Target, a bacterial galactosyldiacylglycerol synthase (possibly one domain of it): MITLKNKDTSETIGEITEAQLQFLRDQLEEESLEDNNYWLNRAMLEVLREQGADAELLKLLESAMASKDDIEIEW

Starting antibody Fv: VH: QVQLVQSGAEVKKPGASVKVSCKASGYTFTEHNIHWVRQAPGQGLEWMGETDPDGSVTTYNEKFKGKATMTRDTSTSTAYMELSSLRSEDTAVYYCTIRVYDEELEQYWGQGTLVTVSS VL: DIVMTQTPLSLSVTPGQPASISCRSSQSSLNKNYVDMLEWYLQKPGQSPKLLIYKTSTLSSGVPDRFSGSGSGTGFTLKISRVEAEDVGVYYCFQILKGTRTFGGGTKLEIK

Predicted complex (target, then binder):
């Protein structure tokens, strides 16, 4: 399990599996660099759903975004 | 019903400071970012910055860093925006606004506060 | 610095005719699966701005379907299929990017 955090607040978003993290890398990684953070806006959550993100991962990200326009996540 | 009520108009001299308040009601104050937007007379809208729900993170438009200070008081459900070292160019209407995501995006705006800076 | 350029600066339209307003961003994202969060606002004289469209093409609640939005990357368009008297005011685009939000310069719509 990997701890996902909000980069700006340091608040814990939740625990994700290695497979869930790999899904995020596959969808969001810029080129061959390995990042430890991603910026997400609300519209991008819809793309992740369409690309097959599992319900638990989406629930964590949606809860973390709450009423914000965007978030930056890190691990 | 969500309402944002701002403090009244202000007239200031160059070099002074001003603090505009924005009192919120009808929603959970600690769940939404509060944005500040200015509009100089006859001009367009400019985004000045935003504070996160508990006030721990503030993101400023680079143009207003060092000029504006945005804070909030959760005990009174009031946000504040302070301008320092006022100049005539700071004459504008200043708005607070919130963005609420439910099944769709809803927006609520304060009525605006005119700040006039003149000698 | 991101600049949002709106064209035209003003527009005079006969009621019942279409109108089109363009917004161009000086910056686009190159992130994989990035999706634009571009909004359109109408400010009527003496009023606070009102949201018309968000996420580029989604109509805000209560906004007539004669309004539509489109575009991606650096170019965005607001269209009004049939202009009505109540559409008079200044239209602004607004872009949300990492660490910043930017309004366009505005487009004034008048009835001819």
């Amino acid at each position: 399990m990997i701890t996902l955090k909000n980069k700006d607040t340091s608040e814990t978003i939740g625990e994700i599996t290695e497979a869930q993290l790999q899904f995020l890398r596959d969808q969001l990684e810029e080129e061959s660099l390995e990042d430890n953070n991603y910026w997400l806006n609300r519209a991008m959550l819809e793309v992740l759903r369409e690309q097959g993100a599992d319900a638990e991962l989406l629930k964590l990200l949606e809860s973390a975004m709450a009423s914000k326009d965007d978030i930056e996540i890190e691990w | 019903q969500v309402q944002l009520v701002q403090s009244g108009a202000e007239v200031k001299k160059p070099g002074a400071s001003v603090k505009v308040s924005c009192k919120a009601s009808g929603y959970t104050f600690t769940e939404h970012n509060i944005h500040w937007v200015r509009q100089a007379p006859g001009q367009g809208l400019e985004w000045m910055g935003e504070t996160d729900p508990d006030g721990s993170v503030t993101t400023y438009n680079e143009k207003f860093k060092g000029k504006a200070t945005m804070t909030r008081d959760t005990s009174t459900s009031t946000a504040y925006m302070e301008l320092s070292s006022l100049r005539s160019e700071d004459t504008a209407v200043y708005y607070c606004t919130i963005r609420v995501y439910d099944e769709e995006l809803e927006q609520y705006w304060g009525q605006g506060t005119l700040v006039t800076v003149s000698s | 610095d991101i600049v949002m350029t709106q064209t035209p600066l003003s527009l005079s339209v006969t009621p019942g005719q279409p109108a089109s307003i363009s917004c161009r961003s000086s910056q686009s994202s190159l992130n994989k699966n990035y999706v634009d969060m571009l909004e359109w606002y109408l400010q009527k004289p003496g009023q606070s701005p009102k949201l018309l469209i968000y996420k580029t093409s989604t109509l805000s609640s209560g906004v007539p379907d004669r309004f539509s939005g489109s575009g991606s990357g650096t170019g965005f368009t607001l269209k009004i299929s049939r202009v009505e008297a109540e559409d008079v005011g200044v239209y602004y685009c607004f872009q949300i990017l990492k660490g910043t939000r930017t309004f366009g310069g505005g487009t004034k719509l008048e009835i001819k």

The site combined a target loop, Ser67 to Asp70, with a largely hydrophobic surface around Trp39, Ala43, Met44 and Val47. Heavy Arg99 and heavy Tyr101 of CDR-H3 met the loop at Asp69, while CDR-L1 lay across the hydrophobic surface.

Antibody residues are marked heavy or light and numbered sequentially along each chain; unmarked residues are the target's. All structures and outcomes were computed, and none was measured.

## Variant 1: heavy Y101E, light I96A

Heavy Y101E with light I96A gave a far poorer predicted binder than the start. The tyrosine had rested against Arg42 and Ser67 and hydrogen-bonded to Asp69, which the isoleucine also touched. The variant could not be placed reliably, so repulsion between the glutamate and Asp69 is only a possible cause.

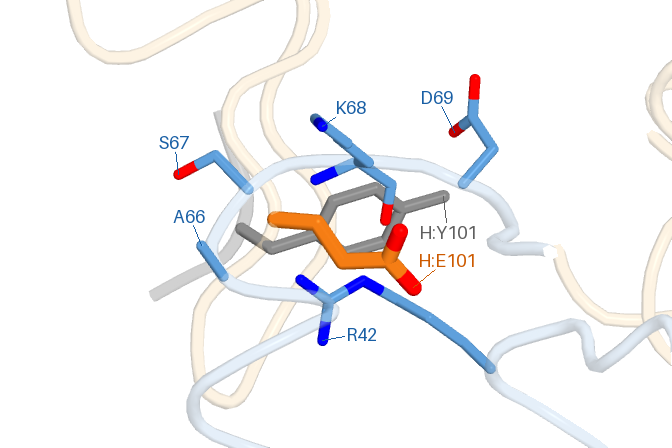
Heavy Y101E is overlaid on the earlier pose near Arg42 and Asp69, with the old side chain gray, the new one orange and target residues blue. The close-ups each come from a single predicted structure, whose polar contacts are dashed; the description keeps to bonds found in a majority of the models.

## Variant 2: heavy Y101W

Heavy Y101W improved predicted binding and was carried forward. Tryptophan kept the packing against Arg42 and Ser67 and the hydrogen bond to Asp69. Its larger ring probably filled this spot better while still offering a donor to the carboxylate.

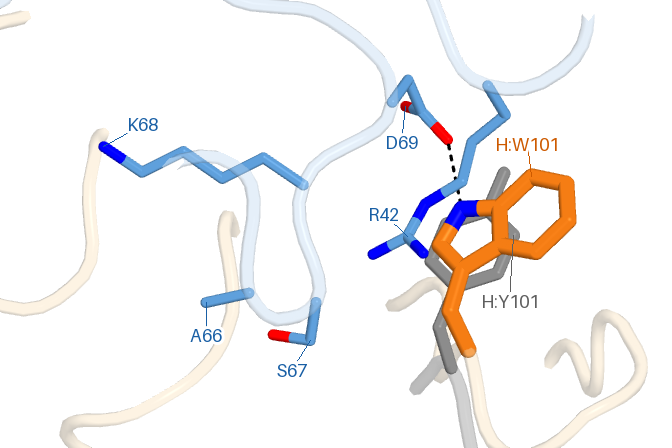
Heavy Y101W is shown with Arg42, Ser67 and Asp69.

## Variant 3: heavy W101F, light N31F

With heavy W101F and light N31F, predicted binding fell far below that of the best design so far. Heavy Phe101, lacking a side-chain donor, lost Asp69 and Ser67 and kept only Arg42. Light Phe31 gained packing against Leu28, Trp39 and Met44, apparently too little to compensate.

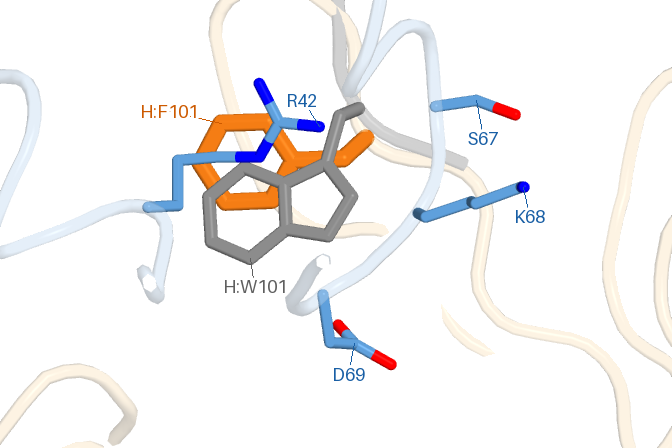
Heavy W101F appears beside Arg42, Ser67 and Asp69.

## Variant 4: light N31Y, light V35P

Light N31Y and light V35P made a better predicted binder, and both were kept. Where the asparagine had no lasting contact, tyrosine nestled against Leu28, Trp39 and Met44 and hydrogen-bonded to the Trp39 backbone. Proline retained valine's contacts with Ala43 and Val47 but lost Met44 and a backbone hydrogen bond to Asn41. Covering more hydrophobic surface plausibly helped, though neither mutation was tested alone.

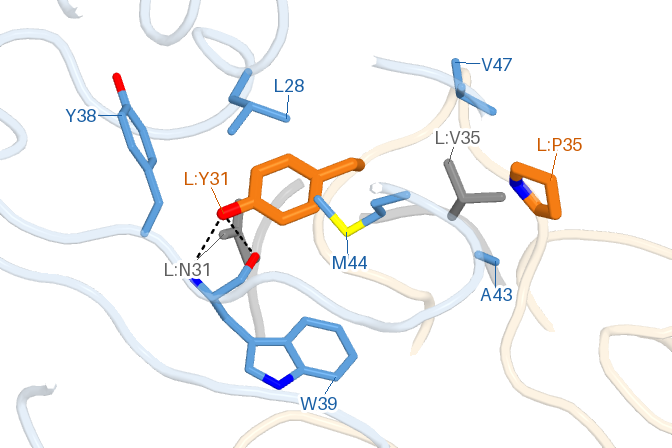
Light N31Y and light V35P are shown near Leu28, Trp39, Met44 and Val47, with the old binder overlaid on the new pose.

## Variant 5: light Y31G, light I96V

Predicted binding was reduced by light Y31G with light I96V. Glycine gave up the tyrosine's packing and hydrogen bond and merely grazed Glu30. Valine still touched Asp69 as isoleucine had, making the missing ring the likelier cause.

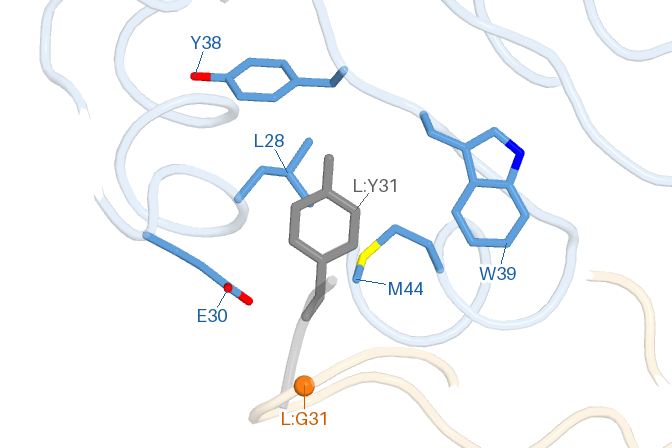
Light Y31G is shown with Leu28, Glu30, Trp39 and Met44.

## Variant 6: heavy R99N

Heavy R99N left the antibody much less likely to bind, by the model. Asparagine touched and hydrogen-bonded to Asp69 but could not reproduce arginine's salt bridge. This single mutation suggested that the acidic loop needed a positive partner here, beyond a merely polar one.

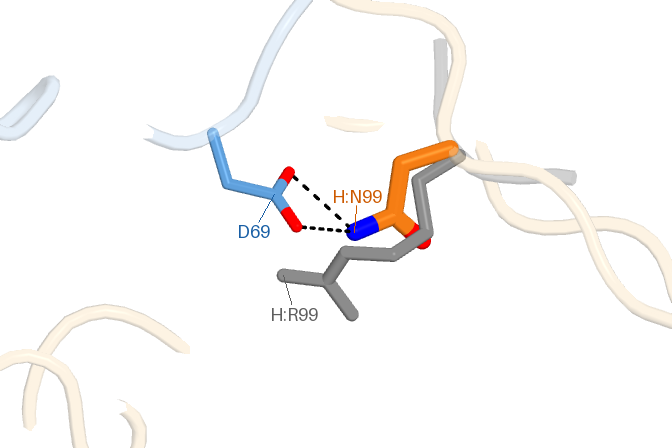
Heavy R99N appears beside Asp69.

## Variant 7: heavy W101K

Heavy W101K sharply reduced predicted binding. Tryptophan had engaged Arg42, Ser67 and Asp69, whereas the lysine variant had no dependable pose. A positive charge might suit Asp69, but lysine lacks a flat packing surface and may have been repelled by Arg42.

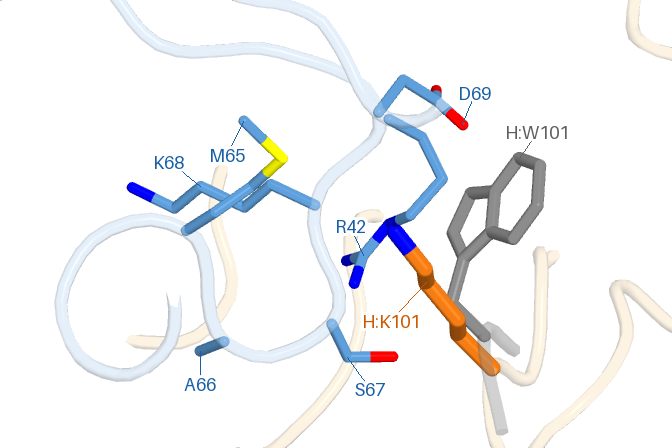
Heavy W101K is overlaid on the earlier pose near Arg42, Ser67 and Asp69.

## Variant 8: heavy P53A, light L30F

After heavy P53A and light L30F, predicted binding was essentially unchanged, and neither was kept. Alanine lost only the proline's glancing contact with Lys68, and phenylalanine lay against Trp39 as leucine had. Light Tyr34 took over Trp39 contacts from light Tyr31, perhaps an even exchange.

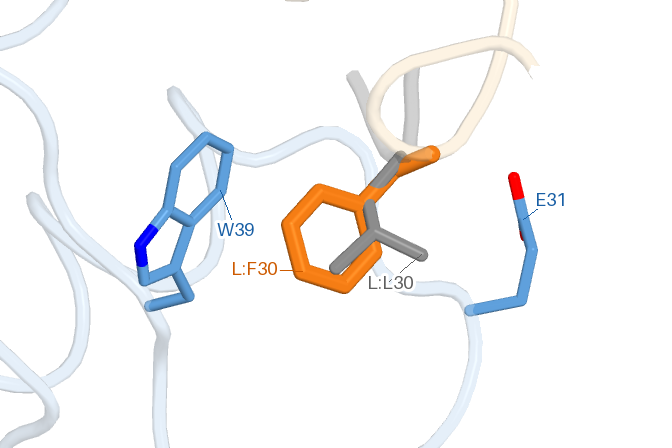
Light L30F is shown with Glu31 and Trp39.

## Variant 9: light L30I, light I96Q

Light L30I plus light I96Q produced a much poorer predicted binder. The two positions lost their packing against Trp39 and Asp69, respectively, and the antibody shifted. Heavy Asn33 and heavy His35 reached Asp69, but heavy Arg99 lost its salt bridge, a probable contributor to the drop.

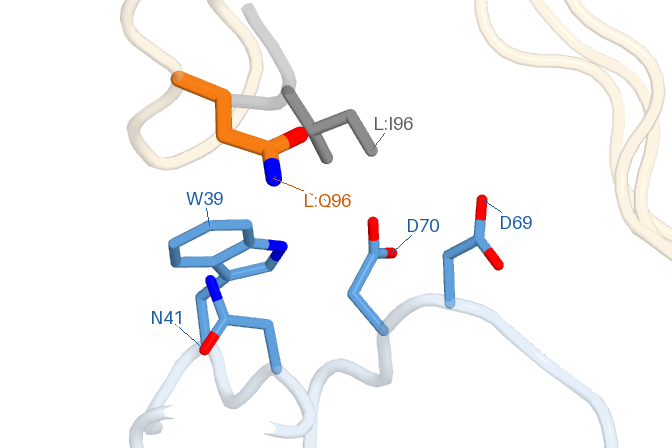
Light I96Q appears with Trp39, Asp69 and Asp70.

## Variant 10: heavy R99D, light K55Y

Combining heavy R99D with light K55Y greatly reduced predicted binding. Aspartate replaced the salt bridge with a negative charge next to Asp69. The tyrosine kept lysine's contact with Ala43 and added a hydrogen bond to its backbone, but the charge reversal presumably dominated.

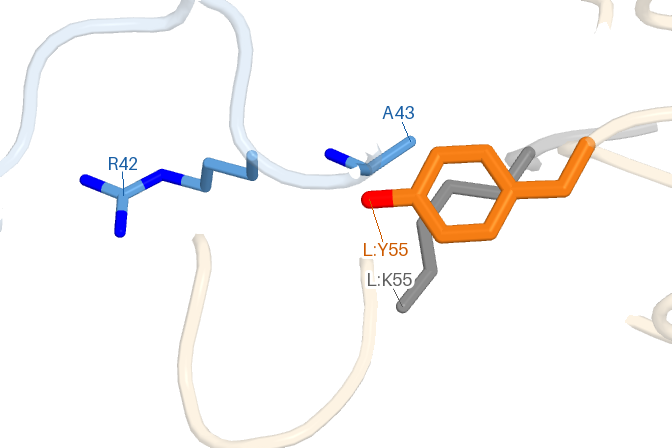
Light K55Y is shown beside Arg42 and Ala43.

## Variant 11: heavy G55T, light L30P

Heavy G55T and light L30P made binding more likely, by the model, and both joined the best design so far. Threonine reached Thr9, where glycine had made no stable contact, and proline preserved leucine's packing against Trp39. Elsewhere, light Arg101 gained a salt bridge to Asp69, and the heavy Arg99 backbone hydrogen-bonded to Ser67. The added contacts, a stiffer CDR-L1 or both could explain the gain.

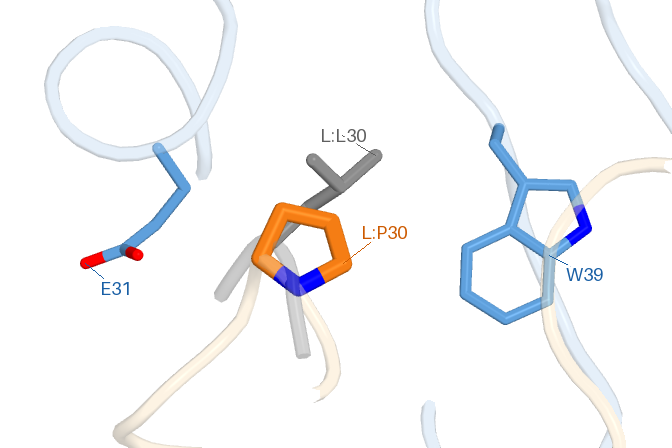
Light L30P appears with Glu31 and Trp39.

## Variant 12: heavy V57G, light L97Q

Heavy V57G with light L97Q made little difference to predicted binding and was set aside. Glycine lost valine's contact with Thr9, while glutamine, like leucine, only brushed Trp39 and Asp70. Both positions seemed peripheral.

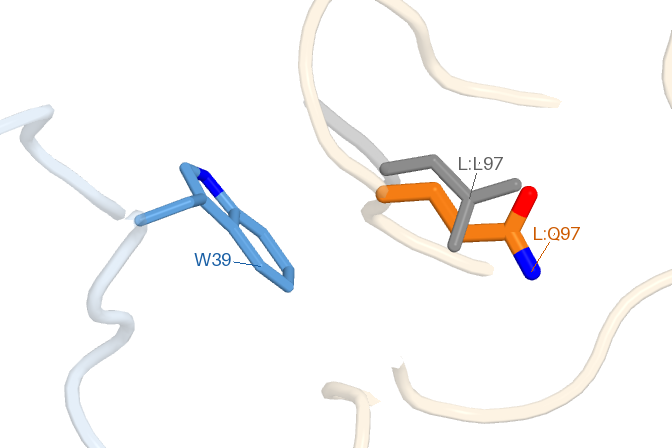
Light L97Q is shown beside Trp39.

## Variant 13: heavy I34M, light Y34L

Predicted binding stayed level with heavy I34M and light Y34L, so neither was adopted. The heavy position had no persistent target contact before or after. Light Leu34 kept Leu28 and Met44 but traded Val47 and a hydrogen bond to Gln51 for packing against Trp39 and Asn41, seemingly a comparable fit.

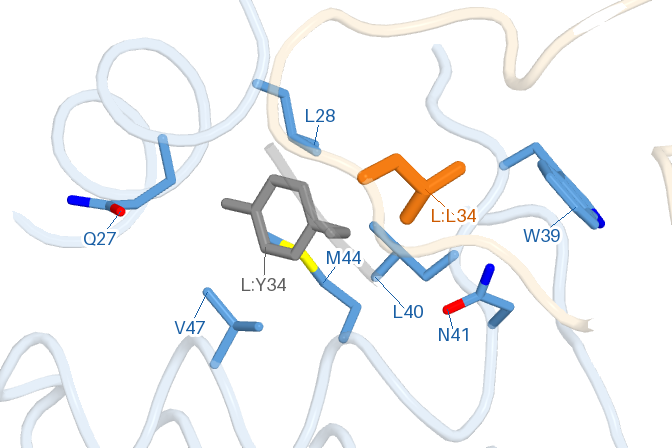
Light Y34L appears among Leu28, Trp39, Met44 and Val47.

## Variant 14: heavy V57H, light Y34L

Pairing heavy V57H with light Y34L left predicted binding about the same, and the best design so far stood. Histidine touched Asp8 in place of valine's Thr9, and the leucine repeated its exchange of contacts.

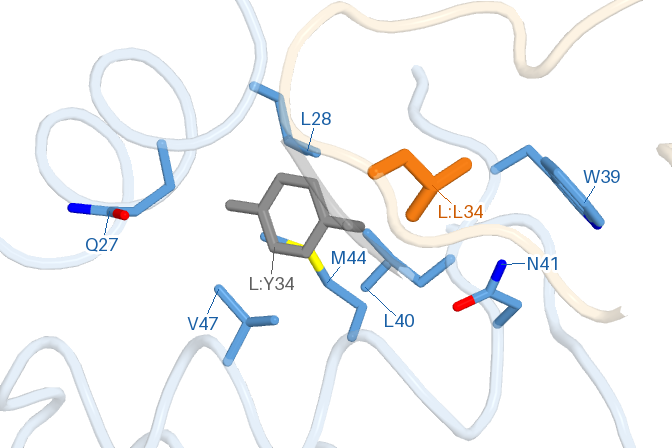
Light Y34L is shown with Leu28, Trp39 and Asn41.

## Variant 15: heavy D54N, light Y34L

Heavy D54N with light Y34L was about as likely to bind, by the model, and was not retained. Asparagine removed a negative charge near Glu11 and only skimmed that residue, while leucine packed as in the previous variant. The contacts did not explain why relieving the repulsion brought no gain.

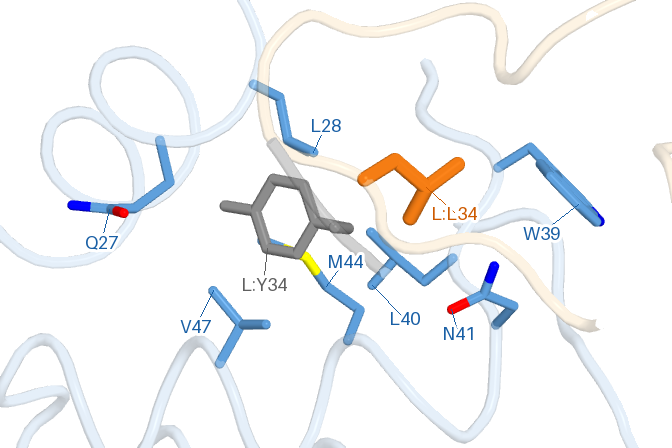
Light Y34L appears beside Gln27, Leu28 and Met44.

## The resulting design

Variant 11 was the best overall and a far better predicted binder than the start. It carried heavy G55T and Y101W, and light L30P, N31Y and V35P.

Final sequence: VH: QVQLVQSGAEVKKPGASVKVSCKASGYTFTEHNIHWVRQAPGQGLEWMGETDPDTSVTTYNEKFKGKATMTRDTSTSTAYMELSSLRSEDTAVYYCTIRVWDEELEQYWGQGTLVTVSS VL: DIVMTQTPLSLSVTPGQPASISCRSSQSSPYKNYPDMLEWYLQKPGQSPKLLIYKTSTLSSGVPDRFSGSGSGTGFTLKISRVEAEDVGVYYCFQILKGTRTFGGGTKLEIK

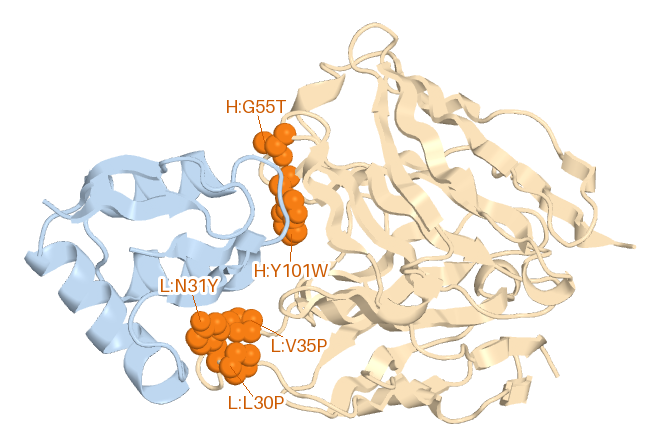
The final complex is shown with the target pale blue, the antibody pale orange and the changed side chains as orange spheres.

## What this target wants

At the loop around Asp69, the predictions favored a positive charge at heavy 99 and a large aromatic hydrogen-bond donor at heavy 101, supplied by arginine and tryptophan. Light Ile96 added packing there, and light Arg101 and light Lys98 formed salt bridges with nearby acidic residues.

On the hydrophobic surface, they favored tyrosine at light 31, accompanied by compact prolines at light 30 and 35, with either tyrosine or leucine at light 34. Heavy Thr55 extended the interface to Thr9. These gains came in pairs, so individual credit remained uncertain.

The predictions argued against neutral or acidic replacements for heavy Arg99, charged or donor-free side chains at heavy 101 and, less certainly, glycine at light 31 or a polar residue at light 96.